Student: The target is a DUF2442 domain-containing protein from Bacillota, and the binder is a nanobody.

Target sequence: MQDYFPVVVQVIPLDNYHVQVFFDNGKIVEYDASSLLQGEVFKPLQDIQVFKDTCTVLNDTLAWDISGDRSLSECIDLDPFMLYELESINHLIA

Starting nanobody: AVQLQASGGGFVQPGGSLRLSCAASGFTSSSNVMGWFRQAPGKEREFVSYISYSGDRTYYEDSVKGRFTISRDNSKNTVYLQMNSLRAEDTATYYCAASLFHSYHEGLYDYWGQGTQVTVSS

The two are predicted to dock like this:
């Protein structure tokens, strides 16, 4: 049984369509979002400025607010457990 | 290879109940959102329900809310759909699917099972 429920507190979108994801326990991971750009829902994110401008934290996880209204019920967000399984990059950022 | 195997369908009278199961295998990551969709003959596939990896978030299409319950057992890599108070309009092939997102959009589901038939008829 896991003792920690992952909560994302900060995201930093990068020019290569990666996102640095900061958890409230101090873990930092880098998520490669480039594969998402092939889907119709995320097609607007192929523009790097849109990718970076809409990238945010909603529902305690990584999300893109494509509609611009920050609707919690209409937000499409990533399940944070998948993000938390990624290899830590804390040693690269110190 | 990723495989999703849906089962538990059958014939049932209106007002009856069925429990569908979806067994997942072959995932390199175990952290997937699981969803149920359904398709009646001559109609487009429609969203039914999803459940987050931990089970802390569930979402239901309005027409099934209060009658269907989604659940999961991660030790068995299996998701369930308990269907109560079944109606003729629930007749469809039910598909399970997997996604990285909490979403009702079928385009965000990357892996799909073959489906199981549910028929509600007197």
């Amino acid at each position: 049984m896991q003792d920690y429920f992952p909560v994302v507190v900060q995201v930093i979108p990068l020019d290569n369509y990666h996102v640095q994801v900061f958890f409230d326990n101090g873990k930092i991971v880098e998520y490669d979002a480039s594969s998402l750009l092939q889907g119709e829902v995320f097609k607007p994110l192929q523009d790097i400025q849109v990718f970076k401008d809409t990238c945010t934290v909603l529902n305690d996880t990584l999300a893109w607010d494509i509609s611009g209204d920050r609707s919690l019920s209409e937000c499409i967000d990533l399940d944070p457990f998948m993000l938390y399984e990624l290899e830590s990059i804390n040693h690269l950022i110190a | 290879a990723v495989q999703l195997q849906a089962s538990g369908g059958g014939f049932v009278q209106p007002g009856g109940s069925l429990r569908l199961s979806c067994a997942a295998s072959g995932f390199t990551s175990s952290s997937n959102v699981m969803g149920w969709f359904r398709q009646a003959p001559g109609k487009e596939r429609e969203f039914v329900s999803y459940i987050s990896y931990s089970g802390d978030r569930t979402y239901y299409e309005d027409s099934v809310k209060g009658r269907f319950t989604i659940s999961r057992d991660n030790s068995k890599n299996t998701v369930y759909l308990q269907m109560n108070s079944l109606r003729a309009e629930d007749t469809a092939t039910y598909y399970c699917a997997a996604s990285l997102f909490h979403s009702y959009h079928e385009g965000l589901y990357d892996y799909w099972g073959q489906g199981t038939q549910v028929t509600v008829s007197s």

Where do they meet?

Tutor: The site centers on a target strand, I76 to L78, and the adjoining D79. Around it lie the loop residues V41 and F42 and a helix bearing F81, M82 and E85. The nanobody uses all three of its CDR loops, and numbering is sequential along each chain. The structures, and each change's effect on binding, are computed rather than measured. Each design is made from and compared with the best so far, the incumbent.

Student: What does S29→Q/V33→K in CDR1 do?

Tutor: It ranks far lower than the start. Binder S29 originally hydrogen-bonds to target E85, and binder V33 rests against target D79. The variant has no reliable placement, so its contacts are unknown and neither change can be singled out.

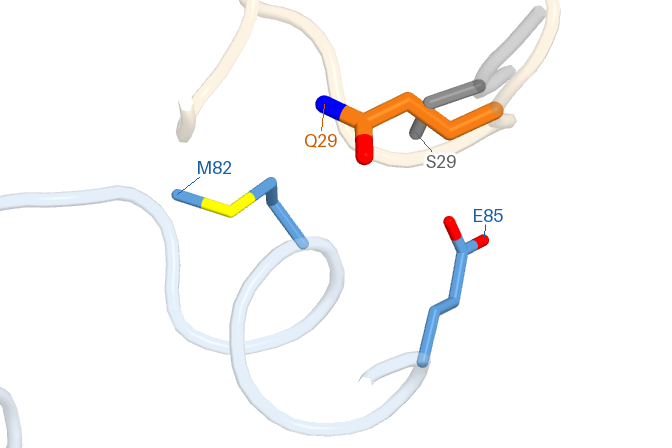
S29→Q is overlaid on the earlier design's pose near target M82 and E85, with the old side chain gray, the new one orange and target residues blue. Dashes in these pictures mark polar contacts in a single prediction; some don't hold up in repeat predictions, and the text doesn't count them.

Student: And F101→L, in CDR3?

Tutor: Computed binding goes down sharply. The binder's phenylalanine sits among target L36, F42, I76, D77 and L78, a mostly hydrophobic pocket. Leucine is also nonpolar but may fill it less well, though the new pose is too uncertain to show that.

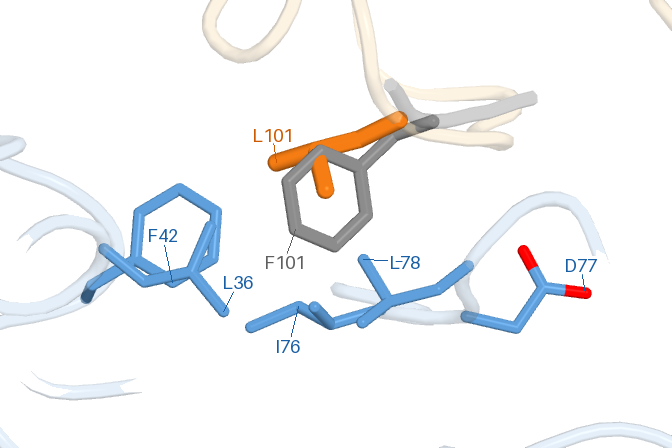
F101→L is shown among target L36, F42, I76, D77 and L78.

Student: How does L108→V fare, further along CDR3?

Tutor: It ranks about the same, so the start remains the incumbent. Leucine touches target V41, F42 and I76, while the shorter valine reaches only V41. Binder H105 also loses target I76, but binder Y104 picks up target E74, which may offset the losses.

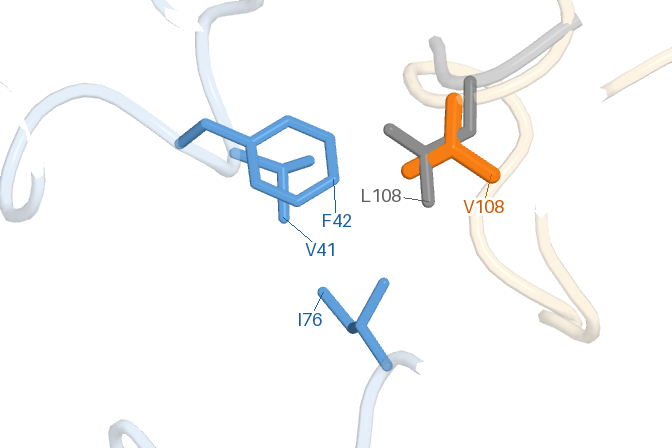
L108→V appears beside target V41, F42 and I76.

Student: What about its neighbor, G107→E?

Tutor: This is predicted to strengthen binding, and it is carried forward. Glycine makes no lasting contact, whereas glutamate lies against target E40 and V41 and hydrogen-bonds to their backbone. Binder H105 also gains contact with V41. Backbone NH groups are good partners for a carboxylate, which probably explains how an acid suits a loop that already holds one.

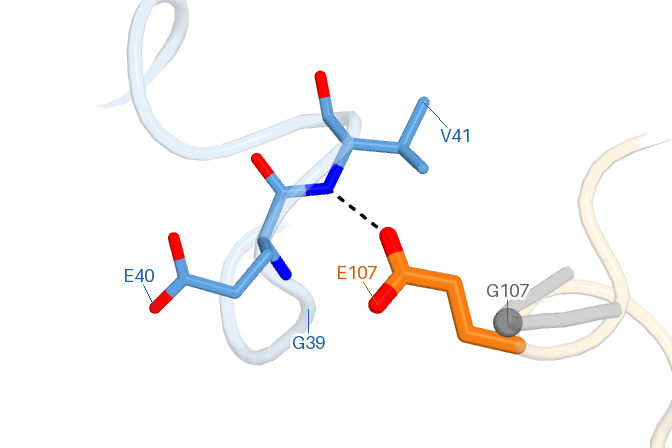
G107→E is drawn with target G39, E40 and V41.

Student: What happens with R57→N in CDR2?

Tutor: The design scores below the incumbent. Arginine touches target N59 and forms a salt bridge with target D77, but the shorter, neutral asparagine keeps neither. A new contact between binder S54 and target F5 apparently does not make up the difference.

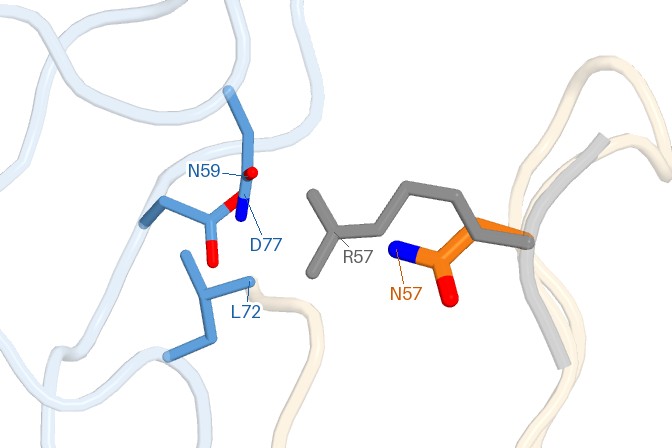
R57→N is shown near target N59, L72 and D77.

Student: And S52→V/S54→G in the same loop?

Tutor: That pair is computed to be strongly unfavorable. In the incumbent, binder S52 grazes target D79 and binder S54 meets target F81. The variant cannot be placed with confidence. Valine might crowd D79, or glycine might loosen the loop, but the two effects cannot be separated.

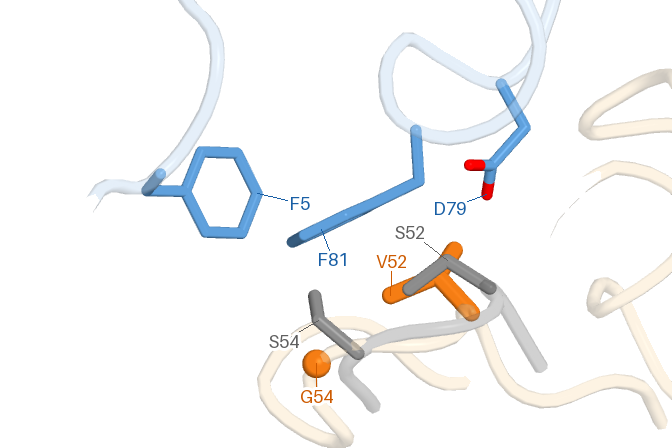
S52→V/S54→G appears with target F5, D79 and F81.

Student: How does H102→N in CDR3 compare?

Tutor: It ranks lower. Histidine nestles against target D77 and D79 and hydrogen-bonds to both, while asparagine keeps only the main-chain bond to D77. Binder E107 also loses its packing against target E40 and its bond to the V41 backbone. The imidazole ring seems better shaped to bridge the two acids.

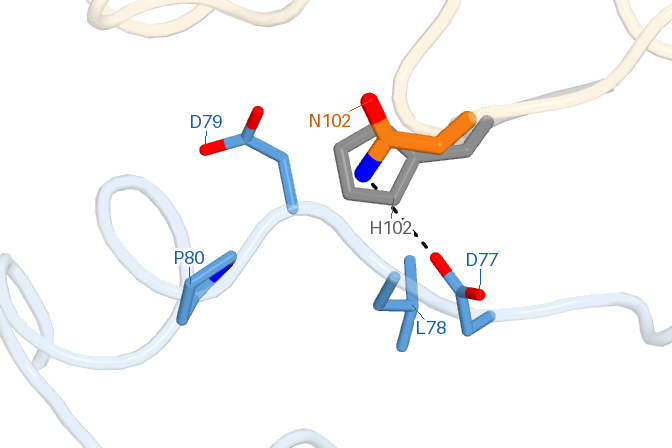
H102→N is drawn alongside target D77, L78, D79 and P80.

Student: What about S54→K/L108→H, spanning CDR2 and CDR3?

Tutor: It scores far below the incumbent, with no dependable model of the complex. Binder S54 had target F81 as its partner, and binder L108 had target V41 and F42. Both replacements bring sizable polar groups toward nonpolar surfaces, so either could be responsible.

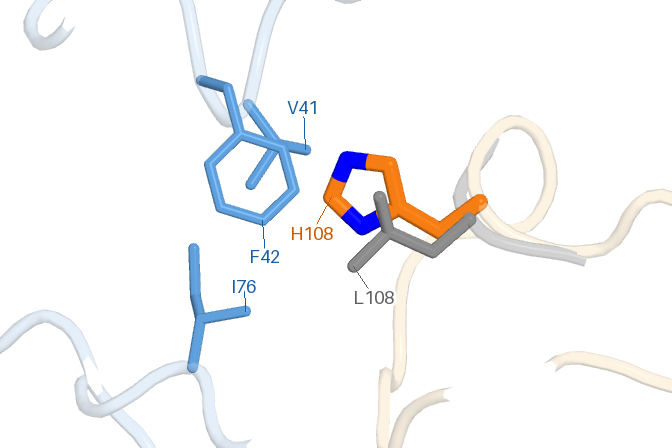
L108→H is overlaid on the earlier design's pose beside target V41, F42 and I76.

Student: What does F101→L do now that the binder carries E107?

Tutor: It is again predicted to weaken binding, though the drop is less severe. This time there is a pose to read: leucine keeps target F42, I76 and L78 but loses L36. That supports the idea that the pocket needs the reach of the phenyl ring.

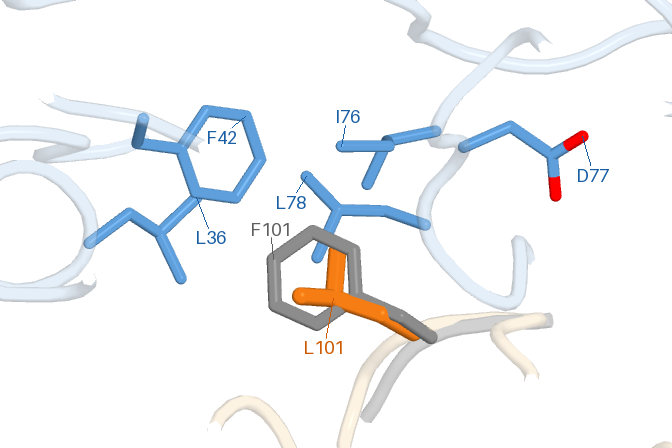
F101→L is shown with target L36, F42, I76, D77 and L78 around it.

Student: And S52→R/R57→F in CDR2?

Tutor: Computed binding goes down steeply, and the new contacts cannot be assigned. Phenylalanine cannot reproduce the salt bridge from binder R57 to target D77. Arginine may also be too bulky where binder S52 just brushes target D79, despite its complementary charge.

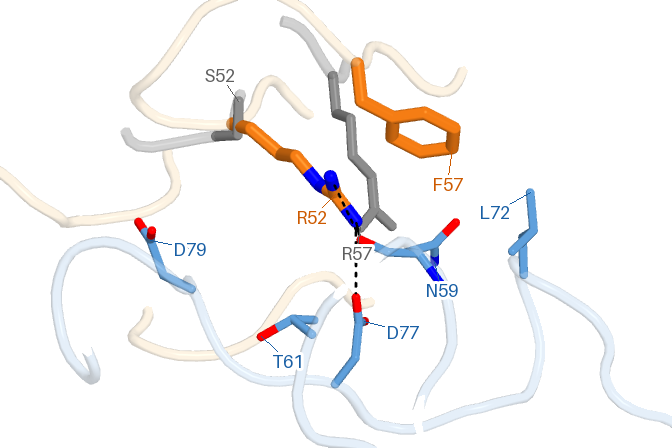
S52→R/R57→F appears near target N59, T61, L72, D77 and D79.

Student: How does S31→E/F101→Y fare, in CDR1 and CDR3?

Tutor: It ranks much lower and yields no trustworthy pose. Binder S31 touches target F81 and M82 and hydrogen-bonds to E85, which a glutamate could repel. Tyrosine would put a hydroxyl into the hydrophobic pocket around binder F101. Both explanations are plausible, and neither is isolated.

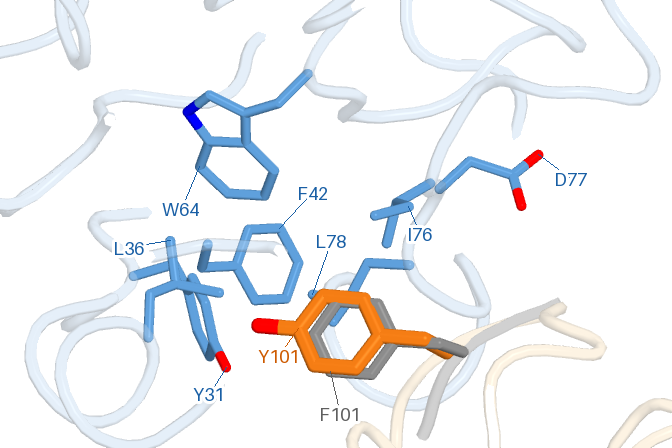
F101→Y is drawn among target residues including Y31, L36, F42, W64 and L78.

Student: What about V33→I alone, in CDR1?

Tutor: It is computed to be highly unfavorable. Valine lies against target D79, and isoleucine adds just one carbon, which suggests little spare room there or within the binder's own fold. With the variant's placement uncertain, the contacts cannot settle the cause.

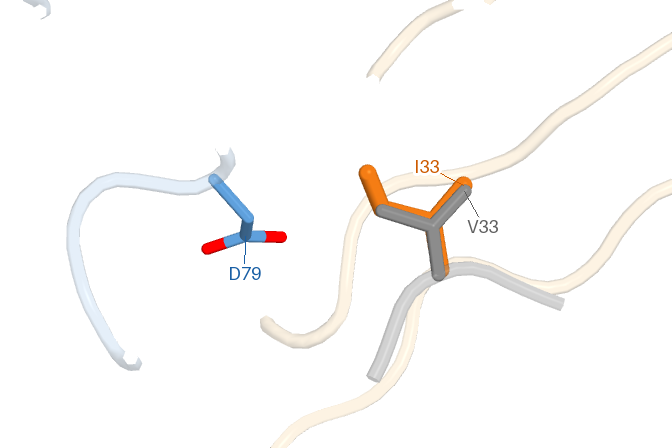
V33→I is shown next to target D79.

Student: And H105→Y in CDR3?

Tutor: This design scores above the incumbent and replaces it. Histidine touches target V41, while tyrosine reaches both V41 and I76. Binder E107 also gains contact with target G39. The larger ring probably covers this nonpolar patch more fully.

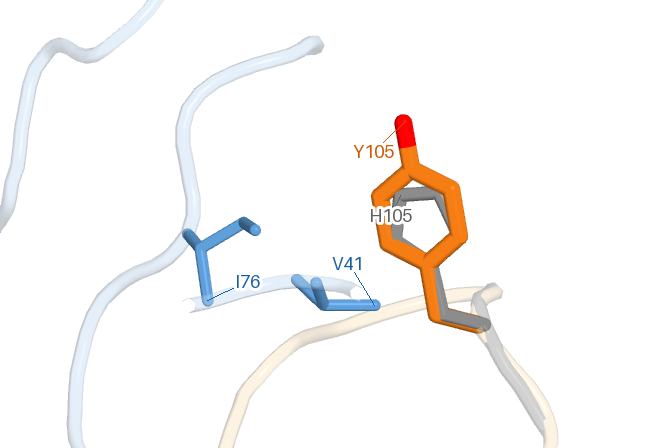
H105→Y appears with target V41 and I76.

Student: What does S52→D do in CDR2?

Tutor: It is predicted to weaken binding greatly. Serine makes only glancing contact with target D79, and aspartate would bring like charges together, although no firm pose emerges. The designs with valine or arginine here also fall far behind, so limited space may matter too, but each of those carries a second change.

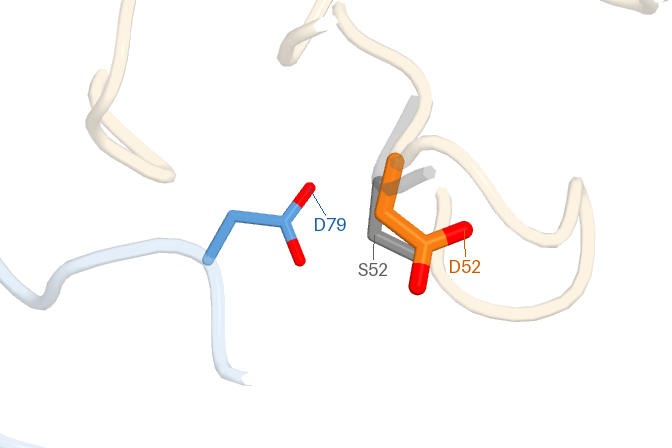
S52→D is drawn beside target D79.

Student: How about R57→L/F101→M, in CDR2 and CDR3?

Tutor: The pair ranks far lower, and its position on the target is unresolved. It removes both the arginine that pairs with target D77 and the ring that reaches target L36, F42, I76 and L78. Other single changes at each position are unfavorable, so both may contribute.

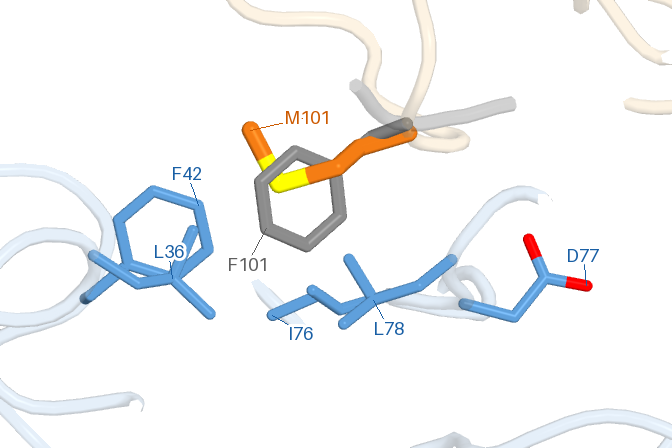
F101→M is shown among target L36, F42, I76, D77 and L78.

Student: And S54→A/L100→Q, in the same two loops?

Tutor: Computed binding goes up, and both changes are kept. Binder A54 retains the serine's contact with target F81 and adds F5, plausibly because a methyl group suits those aromatic rings. Binder Q100, like the leucine, touches target M82 and makes a main-chain hydrogen bond with D79. The visible gain is at A54, but neither change is tested alone.

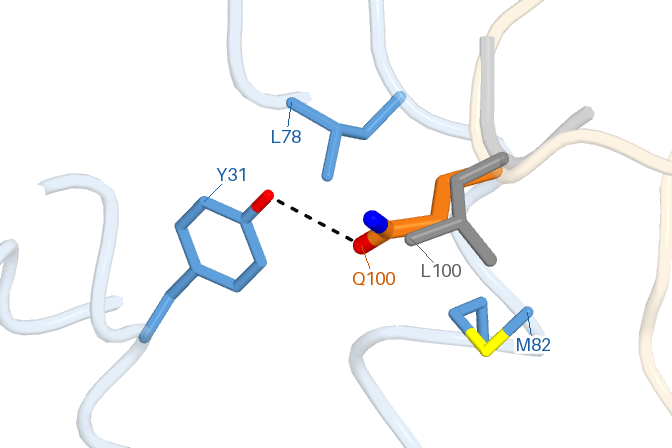
L100→Q appears near target Y31, L78 and M82.

Student: What happens with Y53→K in CDR2?

Tutor: It scores far below the incumbent. Lysine keeps the backbone hydrogen bond to target D79 but loses the tyrosine's contact with target F81. In CDR1, binder S29 and S31 lose their bonds to target E85, and S31 loses F81 as well. The ring may therefore help seat the neighboring loop against the helix.

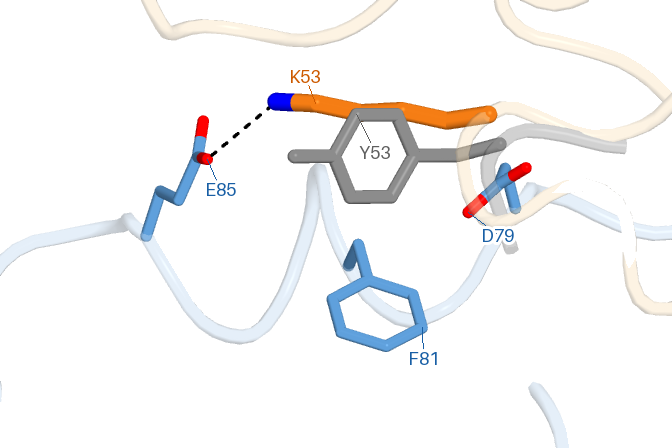
Y53→K is drawn with target D79, F81 and E85.

Student: How does N32→P/S103→T fare, in CDR1 and CDR3?

Tutor: It ranks higher and becomes the incumbent. Binder position 32 has no stable target contact before or after, and position 103 only skims target I76 either way, so their own contacts do not explain it. Elsewhere, the backbone of binder S30 gains a hydrogen bond to target E85, while binder Y105 reaches target I66 and bonds to E74. One or both changes may adjust the shape of the loops.

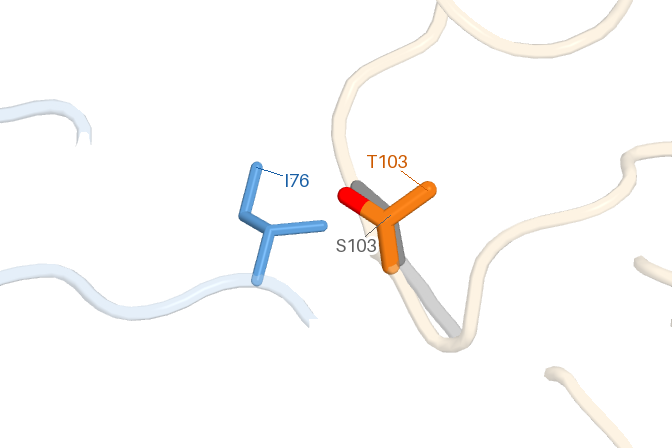
S103→T is shown beside target I76.

Student: And E107→W in CDR3?

Tutor: That is computed to be very unfavorable. Glutamate fits along target G39, E40 and V41 and bonds to that loop's backbone, whereas tryptophan merely touches V41. Binder Y105 also loses target I66, and binder L108 loses target V41. The bulky ring seems to disturb its neighbors while giving up the hydrogen bonds.

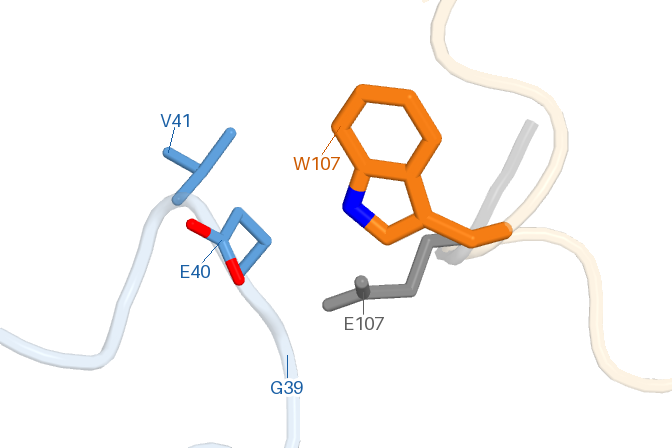
E107→W appears with target G39, E40 and V41.

Student: Which design ranks highest overall?

Tutor: The one carrying N32→P/S54→A/L100→Q/S103→T/H105→Y/G107→E. It ranks far higher than the start, and its interface is predicted with confidence. In this model, binder Q100 also touches and hydrogen-bonds to target Y31.

Its sequence: AVQLQASGGGFVQPGGSLRLSCAASGFTSSSPVMGWFRQAPGKEREFVSYISYAGDRTYYEDSVKGRFTISRDNSKNTVYLQMNSLRAEDTATYYCAASQFHTYYEELYDYWGQGTQVTVSS

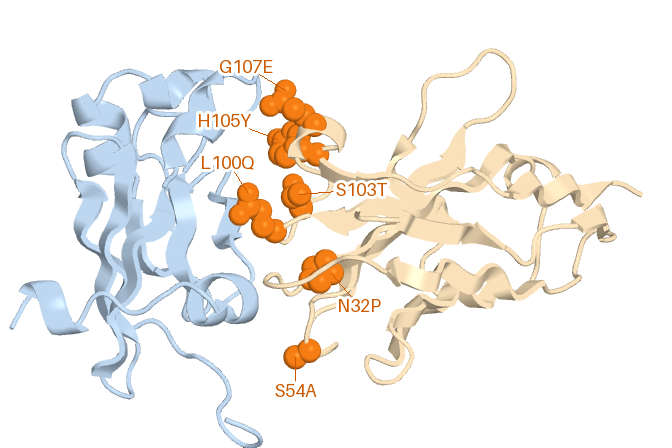
The whole final complex is shown with the target pale blue, the binder pale orange and the side chains that differ from the start as orange spheres.

Student: So what does this target want from a binder?

Tutor: The predictions favor a CDR3 whose main chain pairs with target D77 and D79, with binder F101 filling the hydrophobic pocket alongside. They favor binder H102 bridging those two acids and binder R57 supplying a salt bridge to D77. At the target helix, they favor the ring of binder Y53 against F81 and a small hydrogen-bond donor, binder S31, facing E85. Across the site, they favor binder E107 bonding to the backbone of target E40 and V41, with binder Y105 covering target V41 and I76. Binder position 108 accepts leucine or valine, while A54 with Q100, and P32 with T103, are supported only as pairs.

The predictions argue against shrinking binder F101, trading Y53 for lysine, or removing the polar groups that R57, H102 and E107 present to the target. They also favor leaving binder V33 and S52 as they are: beside target D79, extra bulk or a negative charge appears costly even where the existing contact looks minor.